The target was an F-box domain-containing protein from rosids, and the binder was a helical minibinder of 77 residues. Every structure and outcome here was computed, so each statement about binding is a prediction and none is a measurement.

Target sequence: MTSFQQSSKAQTNPTAPPPCLPPLVSPVFRSAADSDTIWGKFLPSDCYDIISNASSSSSSKLLTSSMSKTQLYFHLCKNPIIIDNGTMSFGLDKATGKKCYMLGARRLSIAWANTPRYWRWKRVPESRFSEVAELKEVWWLDVKGTIETKILSPNTTYVAYLVYKFSSSRYGFEKKPVDLHVELGESDAGRTFRIFLDPSANIPQFSREREDGWMEVKLGEFFNEHGDDGKATCSLREVDNYTLKKGLIIEGIDIRPKDSR

Starting design: MKYSKEYLQKQIEKYKKKNKKRLKELRKRARKEGDTQALFLADWYEDDLEEAEENDDLENALNGAKMIDTLIERYFQ

Computed backbone of the complex, before any changes:
């Protein structure tokens, strides 16, 4: 992919039919695609509202007043921003401009999350969030995250991924599979998938390594037509009461368009 | 959806009423059969429920009540 050129005349108003997808062309062709009118149509209509709720007002002003719409688009594709008091991140899918969200661990409903003998909250340098959840030990693993469909991009199939890793003290996740589930509203119950989170216990492997060193596993998918279905609820459960579990570290739940990245 | 304090209290009481006699029966049978794991978990989960209630941690109190319910359901299945 070639570098692209920013125009100092980003506020010109030529009218052309918007392309369905951002062009992937040389820098010379990108000069025609750098028009703020064209790239402005790839930004979500509520993009500036989302940015205004960023955790830092200095960062939101830099993004809205110091960048052209073209610069903002590509910035959000590469650099998701922290929103909602540090509990979520927001970015864009490069190919489509559709919204991507990650629910940080502090936004999740985690059974016994604030009981120090069961969960430890810590800062790690590889996370975009200020804290991740480290499981010390439980028999009852119950983790749930929700997202309102009205904030998601319309006509989009989303996939939710658990983003996690193991500490050196991991135990139990090789002995018992966990239940992974995504449901949409109250009308679509979804499917439950049972997999071992410890990849050494799986043939074939269901988890994969991300570029940032975290692991991810698919929790499920849902289709967002118009944002009218209430909430998507993503869950991770192992609640049979007989298997002690240790050493799971949860960054969050990454919610992005199917076939992104 | 976030649940109200009143809803959580009602659900906790519903589980406790459902399971009061059943937990006594679980313990009676577990002692007779030598099922020390069931006895250990029953004691552990009741302690968790009591601690959560003492701390006004109603979400975890409900989790504790559900843990006891699940232990009982699996034991008598």

The starting design laid its second and third helices against target loops rich in aromatic side chains. From helix 2, F40, L41 and W44 gathered around the target's W139, while D48 and E51 paired with its R117. The target's W112 lay between the helices, touched by the binder's D48, A52, N60, N63 and M67. The rest of the contact from helix 3 ran across target W140, D240, N241 and Y242. Each round edited the best design so far, called the incumbent, and was judged against it.

## Round 1: R74I

The binder's R74, late in helix 3, formed a salt bridge with the target's D240. The predicted verdict on replacing it with isoleucine was detrimental, and the starting design stayed.

I74 packed against target Y242, and the binder's L41 and L71 picked up contact with target N241. The added packing apparently did not make up for losing a positive charge beside an acidic loop residue.

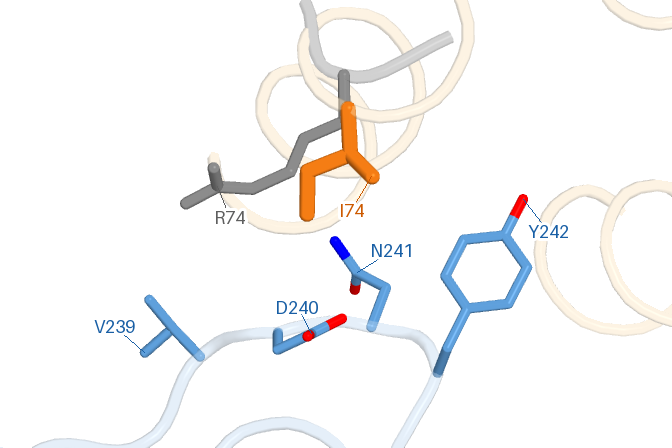
R74I is shown with target V239, D240, N241 and Y242, the old side chain in gray, the new one in orange and the target's residues in blue. Dashes in these pictures mark polar contacts in a single prediction; only those that persist from model to model count as bonds in the text.

## Round 2: A52G

A52, in binder helix 2, rested its methyl group on the target's W112. Predicted affinity after A52G stood far below that of the incumbent, and the edit was dropped.

The variant could not be placed on the target with confidence. Glycine removes the methyl and also makes a helix more flexible, and either change could have undermined the seat for the tryptophan.

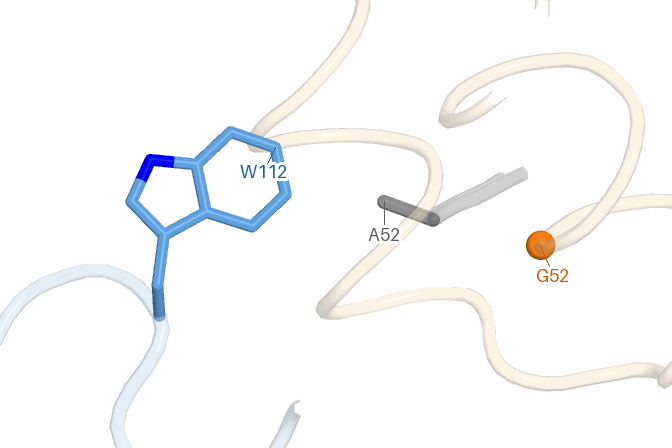
A52G is shown beside target W112.

## Round 3: Y45F, N55R and M67Q

In binder helix 2, Y45 lay against target N241 and hydrogen-bonded to it, while N55 had no steady partner. In helix 3, M67 packed on target W112 and W140 and made a backbone hydrogen bond to N241. Applied together, the three edits favored binding in the prediction, and this variant became the incumbent.

F45 gave up the hydrogen bond but packed on both W139 and N241. R55 reached the target's T115 with a hydrogen bond. Q67 kept the methionine's contacts and added a hydrogen bond to W112, plausibly because glutamine offers similar reach with a polar tip. No edit was tested alone, so the credit belonged to the set.

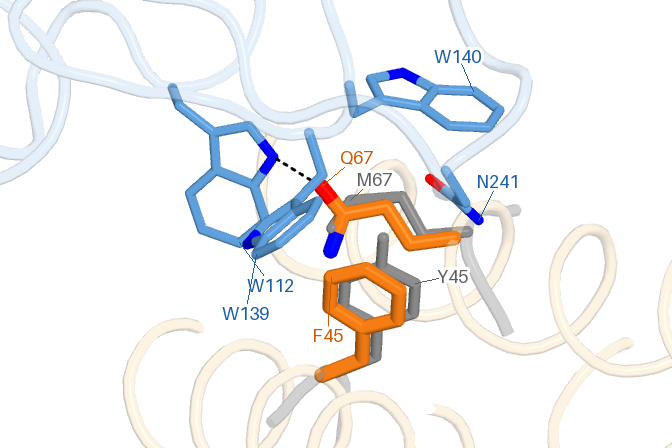
M67Q and Y45F are shown with target W112, W139, W140 and N241.

## Round 4: N60Q

N60, early in binder helix 3, packed on the target's W112 and hydrogen-bonded to its backbone. Were N60Q adopted, the model indicated, the target would be held far more weakly. The asparagine stayed.

Q60 made the same kinds of contact, but the binder's A52 lost touch with W112. The extra methylene may have preserved the hydrogen bond only by shifting the tryptophan relative to helix 2.

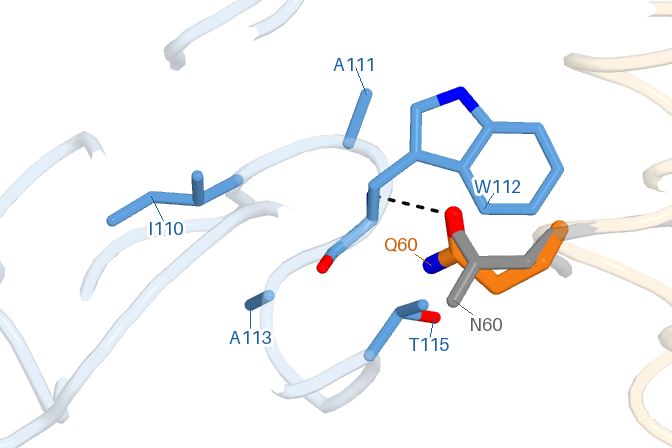
N60Q is shown with target I110, A111, W112, A113 and T115.

## Round 5: Y75F

Y75, near the end of binder helix 3, only grazed the target's Y242. The computation for Y75F gave tighter binding, and the edit was carried forward.

F75 had no lasting contact with the target. Elsewhere, the binder's Q67 gained packing and a further hydrogen bond with target N241, while losing its packing on W112. Removing the hydroxyl may have let the helix settle differently, but the contacts at position 75 did not explain the gain.

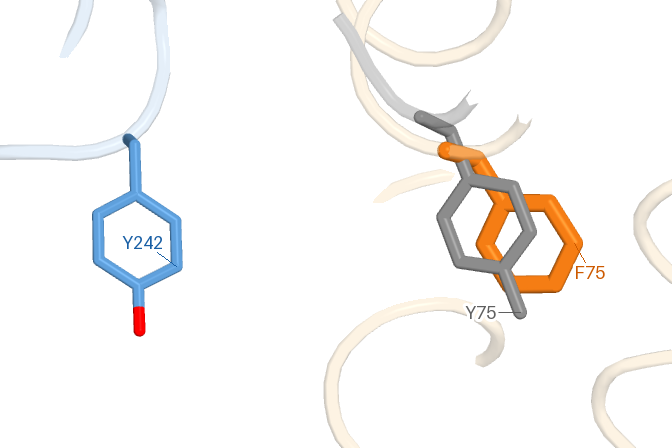
Y75F is shown with target Y242.

## Round 6: W44F, A52K and R55G

All three positions lay in binder helix 2. W44 packed on target W139 and hydrogen-bonded to Y118, A52 touched W112, and R55 hydrogen-bonded to T115. Judged against the incumbent, their combined effect was a large reduction in predicted binding, and none was kept.

No reliable pose emerged. Phenylalanine cannot donate the indole's hydrogen bond, lysine puts a long charged chain where a methyl had fitted, and glycine has no side chain to reach T115. Round 2 made position 52 a reasonable suspect, but the blame could not be divided.

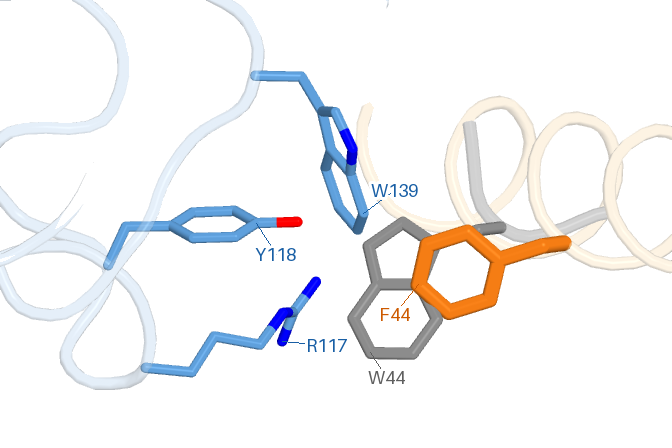
W44F is shown with target R117, Y118 and W139, with the variant laid onto the earlier design's pose.

## Round 7: A52S

This edit added a hydroxyl to the binder methyl that lay against the target's W112. The modelled verdict was strongly detrimental, so alanine was retained.

S52 made only glancing contact with W112. The binder's R55 lost its hydrogen bond to target T115, and Q67 lost its hydrogen bonds to N241, although L71 gained packing on Y242. A polar group probably suited the tryptophan's ring poorly, and the disturbance seemed to spread across both helices.

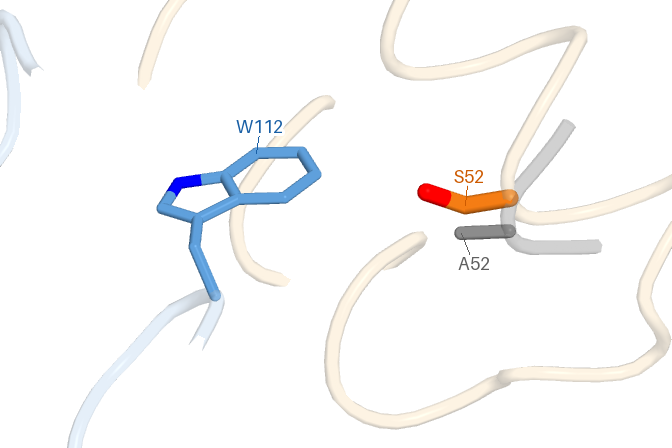
A52S is shown beside target W112.

## Round 8: F40Q

F40, in binder helix 2, packed against the target's W139. With glutamine there, computed affinity fell well below the incumbent's, and the edit was discarded.

The model found no convincing placement for this variant. A flexible polar amide is a poor substitute for a broad nonpolar ring, so the likely cost was the loss of cover for W139.

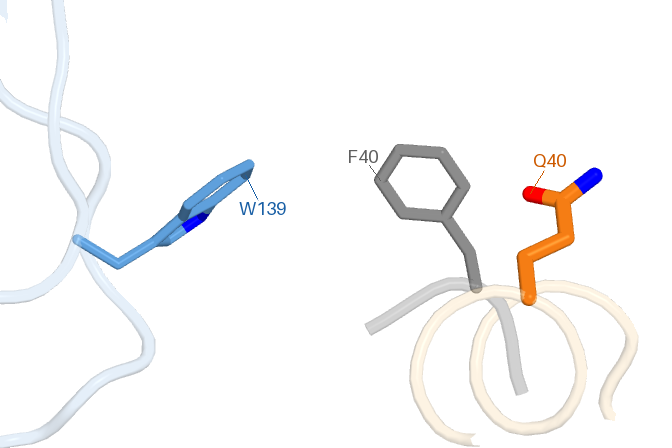
F40Q is shown with target W139, with the variant laid onto the earlier design's pose.

## Round 9: N60I

Isoleucine replaced the binder asparagine that touched target W112 and hydrogen-bonded to its backbone. Applied to the incumbent, N60I was predicted to disfavor binding heavily, and it was not kept.

The complex again had no dependable pose. Isoleucine's branched side chain cannot make that hydrogen bond. Taken with round 4, this suggested that the position needed both a polar group and the short reach of asparagine.

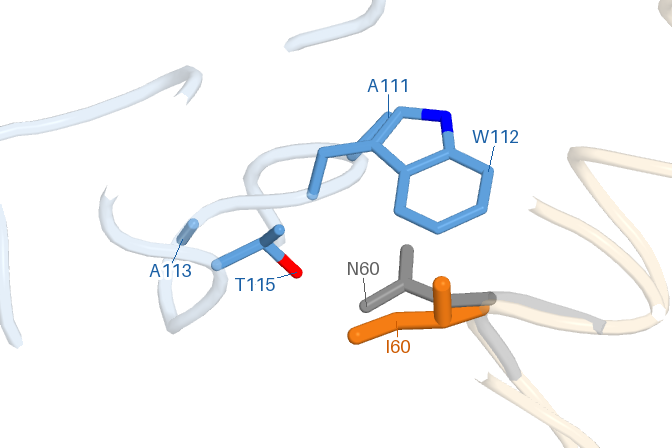
N60I is shown with target A111, W112, A113 and T115, with the variant laid onto the earlier design's pose.

## Round 10: W44L

The binder's W44 spanned two target aromatics, packing on W139 and hydrogen-bonding to Y118. With W44L, the target was expected to be held about equally tightly, and the incumbent remained in place.

L44 still packed on W139 but made no bond to Y118. The binder's Q67 traded its packing and one hydrogen bond at target N241 for packing on W112, and L71 gained contact with Y242. Nonpolar contact with W139 appeared sufficient here, which made the missing Y118 bond an unlikely sole explanation for round 6.

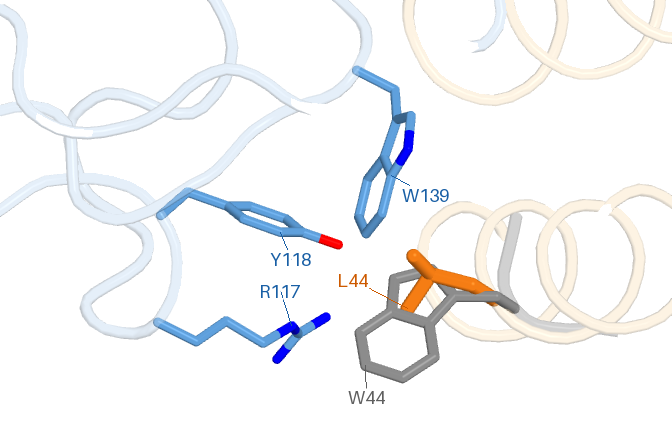
W44L is shown with target R117, Y118 and W139.

## Round 11: L41V, N63M and G64L

L41, in binder helix 2, packed on the target's W139. In helix 3, N63 packed on target W112 and G64 just brushed it. Much weaker binding was computed for the three edits together, and all were left behind.

The binder adopted a different pose. V41 still met W139, but M63 and L64 now lay against target Y242. Larger side chains may have crowded the space for W112 and forced the move, though the shortening at position 41 could also have contributed.

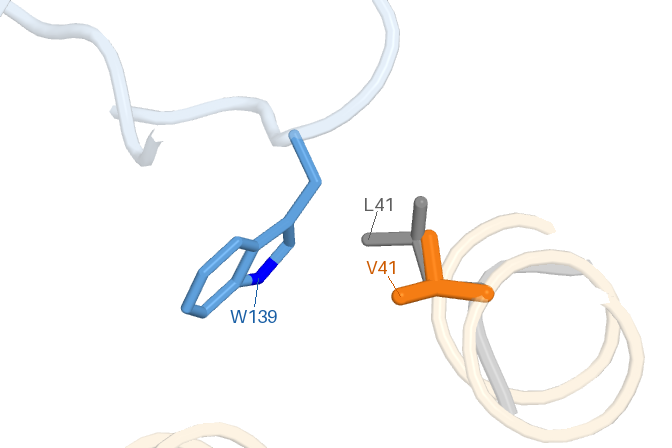
L41V is shown with target W139, with the old binder laid onto the new pose.

## Round 12: F40M, L41M and Q67H

The binder's F40 and L41 both pressed on target W139. Its Q67 hydrogen-bonded to target W112 and N241 and packed on W140 and N241. The predicted effect of changing all three was a steep reduction in binding, leaving the incumbent unchanged.

The variant's position on the target was too uncertain to read contacts from. Two flexible methionines may have formed a less well-shaped surface for W139, and a rigid histidine may have missed the partners that glutamine reached. These possibilities were not separated.

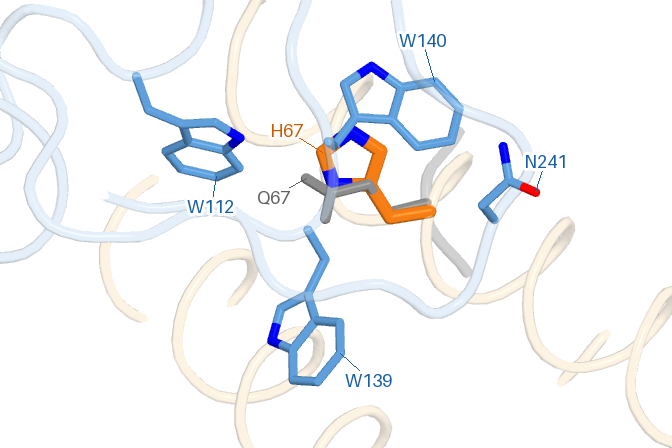
Q67H is shown with target W112, W139, W140 and N241.

## Round 13: Q37Y

Q37, early in binder helix 2, packed on the target's Y242. The predicted verdict on Q37Y was beneficial, and the variant took over as the incumbent.

Y37 kept that packing and added hydrogen bonds to target W139 and to the backbone of Y242. Tyrosine probably suited the spot because its ring could rest on an aromatic neighbor while its hydroxyl, able to both donate and accept, linked two target loops.

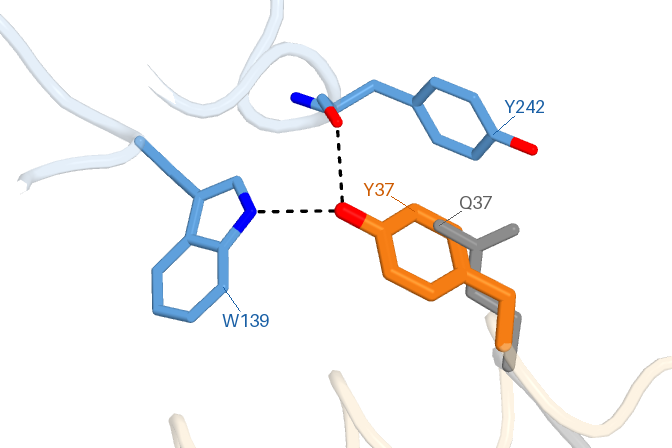
Q37Y is shown with target W139 and Y242.

## Round 14: A52T

Threonine replaced the binder alanine that sat against target W112. Modelled affinity after A52T lay far beneath that of the incumbent, and the edit was set aside.

No trustworthy pose was obtained. Threonine carries a methyl, but it also brings a hydroxyl and a branch that helices accommodate poorly. Alongside the glycine and serine results, this pointed to a tight, nonpolar fit on a helix that needed to stay well formed.

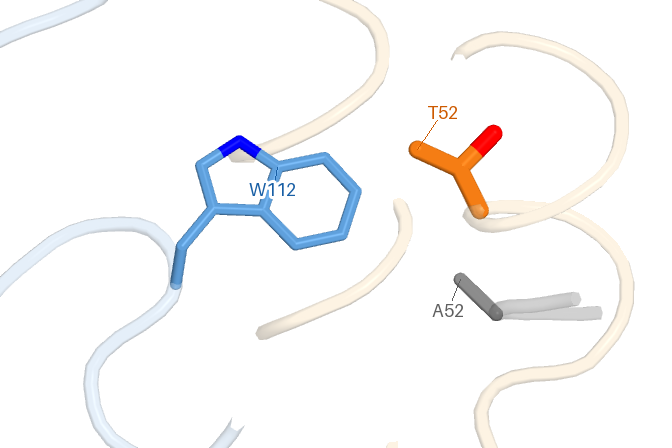
A52T is shown with target W112, with the variant laid onto the earlier design's pose.

## Round 15: E51R

E51, in binder helix 2, formed a salt bridge with the target's R117. Reversing its charge disfavored binding in the model, and the glutamate stayed.

R51 placed a positive charge close to R117. The binder's W44 gained packing on that target arginine, while Q67 lost a hydrogen bond to target N241. Exchanging attraction for repulsion was the most likely cause of the decline.

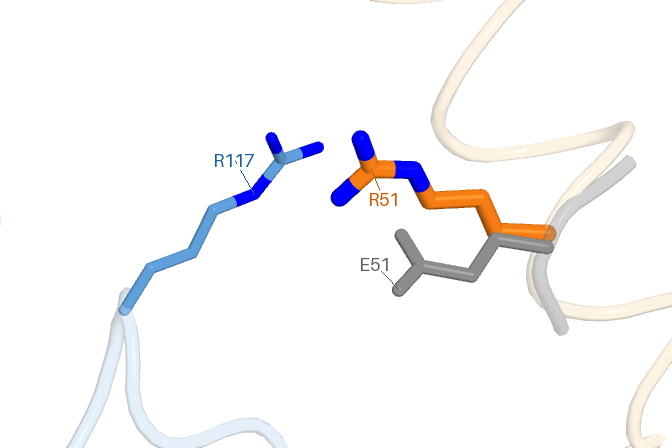
E51R is shown with target R117.

## The final design and what the target wants

The best design was the round 13 variant, carrying Q37Y, Y45F, N55R, M67Q and Y75F. It was predicted to bind far better than the start, and its interface was modelled with confidence.

Final design: MKYSKEYLQKQIEKYKKKNKKRLKELRKRARKEGDTYALFLADWFEDDLEEAEERDDLENALNGAKQIDTLIERFFQ

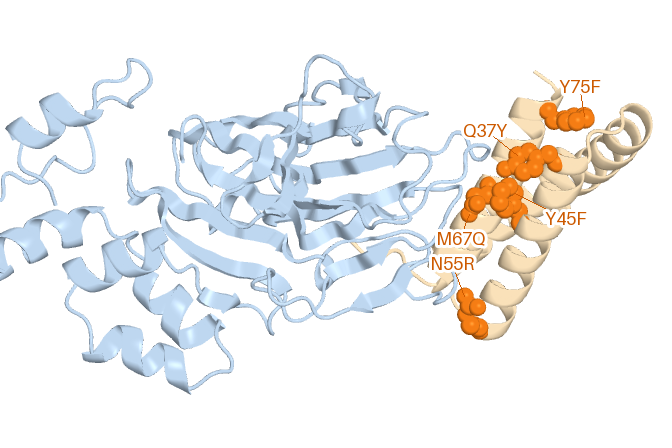
The whole final complex is shown with the target in pale blue, the binder in pale orange and the side chains that differ from the start as orange spheres.

Around the target's W112, the predictions favored a close fit built from small binder residues: alanine at 52 and asparagine at 60, bonded to the target backbone. Glycine, serine and threonine at 52, and glutamine and isoleucine at 60, each brought a large predicted loss. Added bulk at 63 and 64 also looked risky, though it was tried only in combination.

Around the target's W139, they favored a nonpolar surface from binder F40, L41, W44 and F45, with a polar replacement at 40 to be avoided and leucine tolerated at 44. Tyrosine was preferred at 37, where it connected target W139 and Y242. Binder Q67 reached target W112, W140 and N241, but like F45 and R55 it was supported only as part of a set, and R55 had no steady contact in the final model. Phenylalanine was preferred at 75 for reasons that remained unclear.

Opposite the target's R117, the predictions favored keeping the acidic binder pair, D48 (never varied) and E51, and avoiding a positive charge at 51. Arginine was preferred to isoleucine at 74, although in the final model it packed on target Y242 and no longer paired with D240. Overall, the modelled target wanted closely fitted cover for its tryptophans, hydrogen bonds of the proper reach to its loops, and negative charge facing its arginine.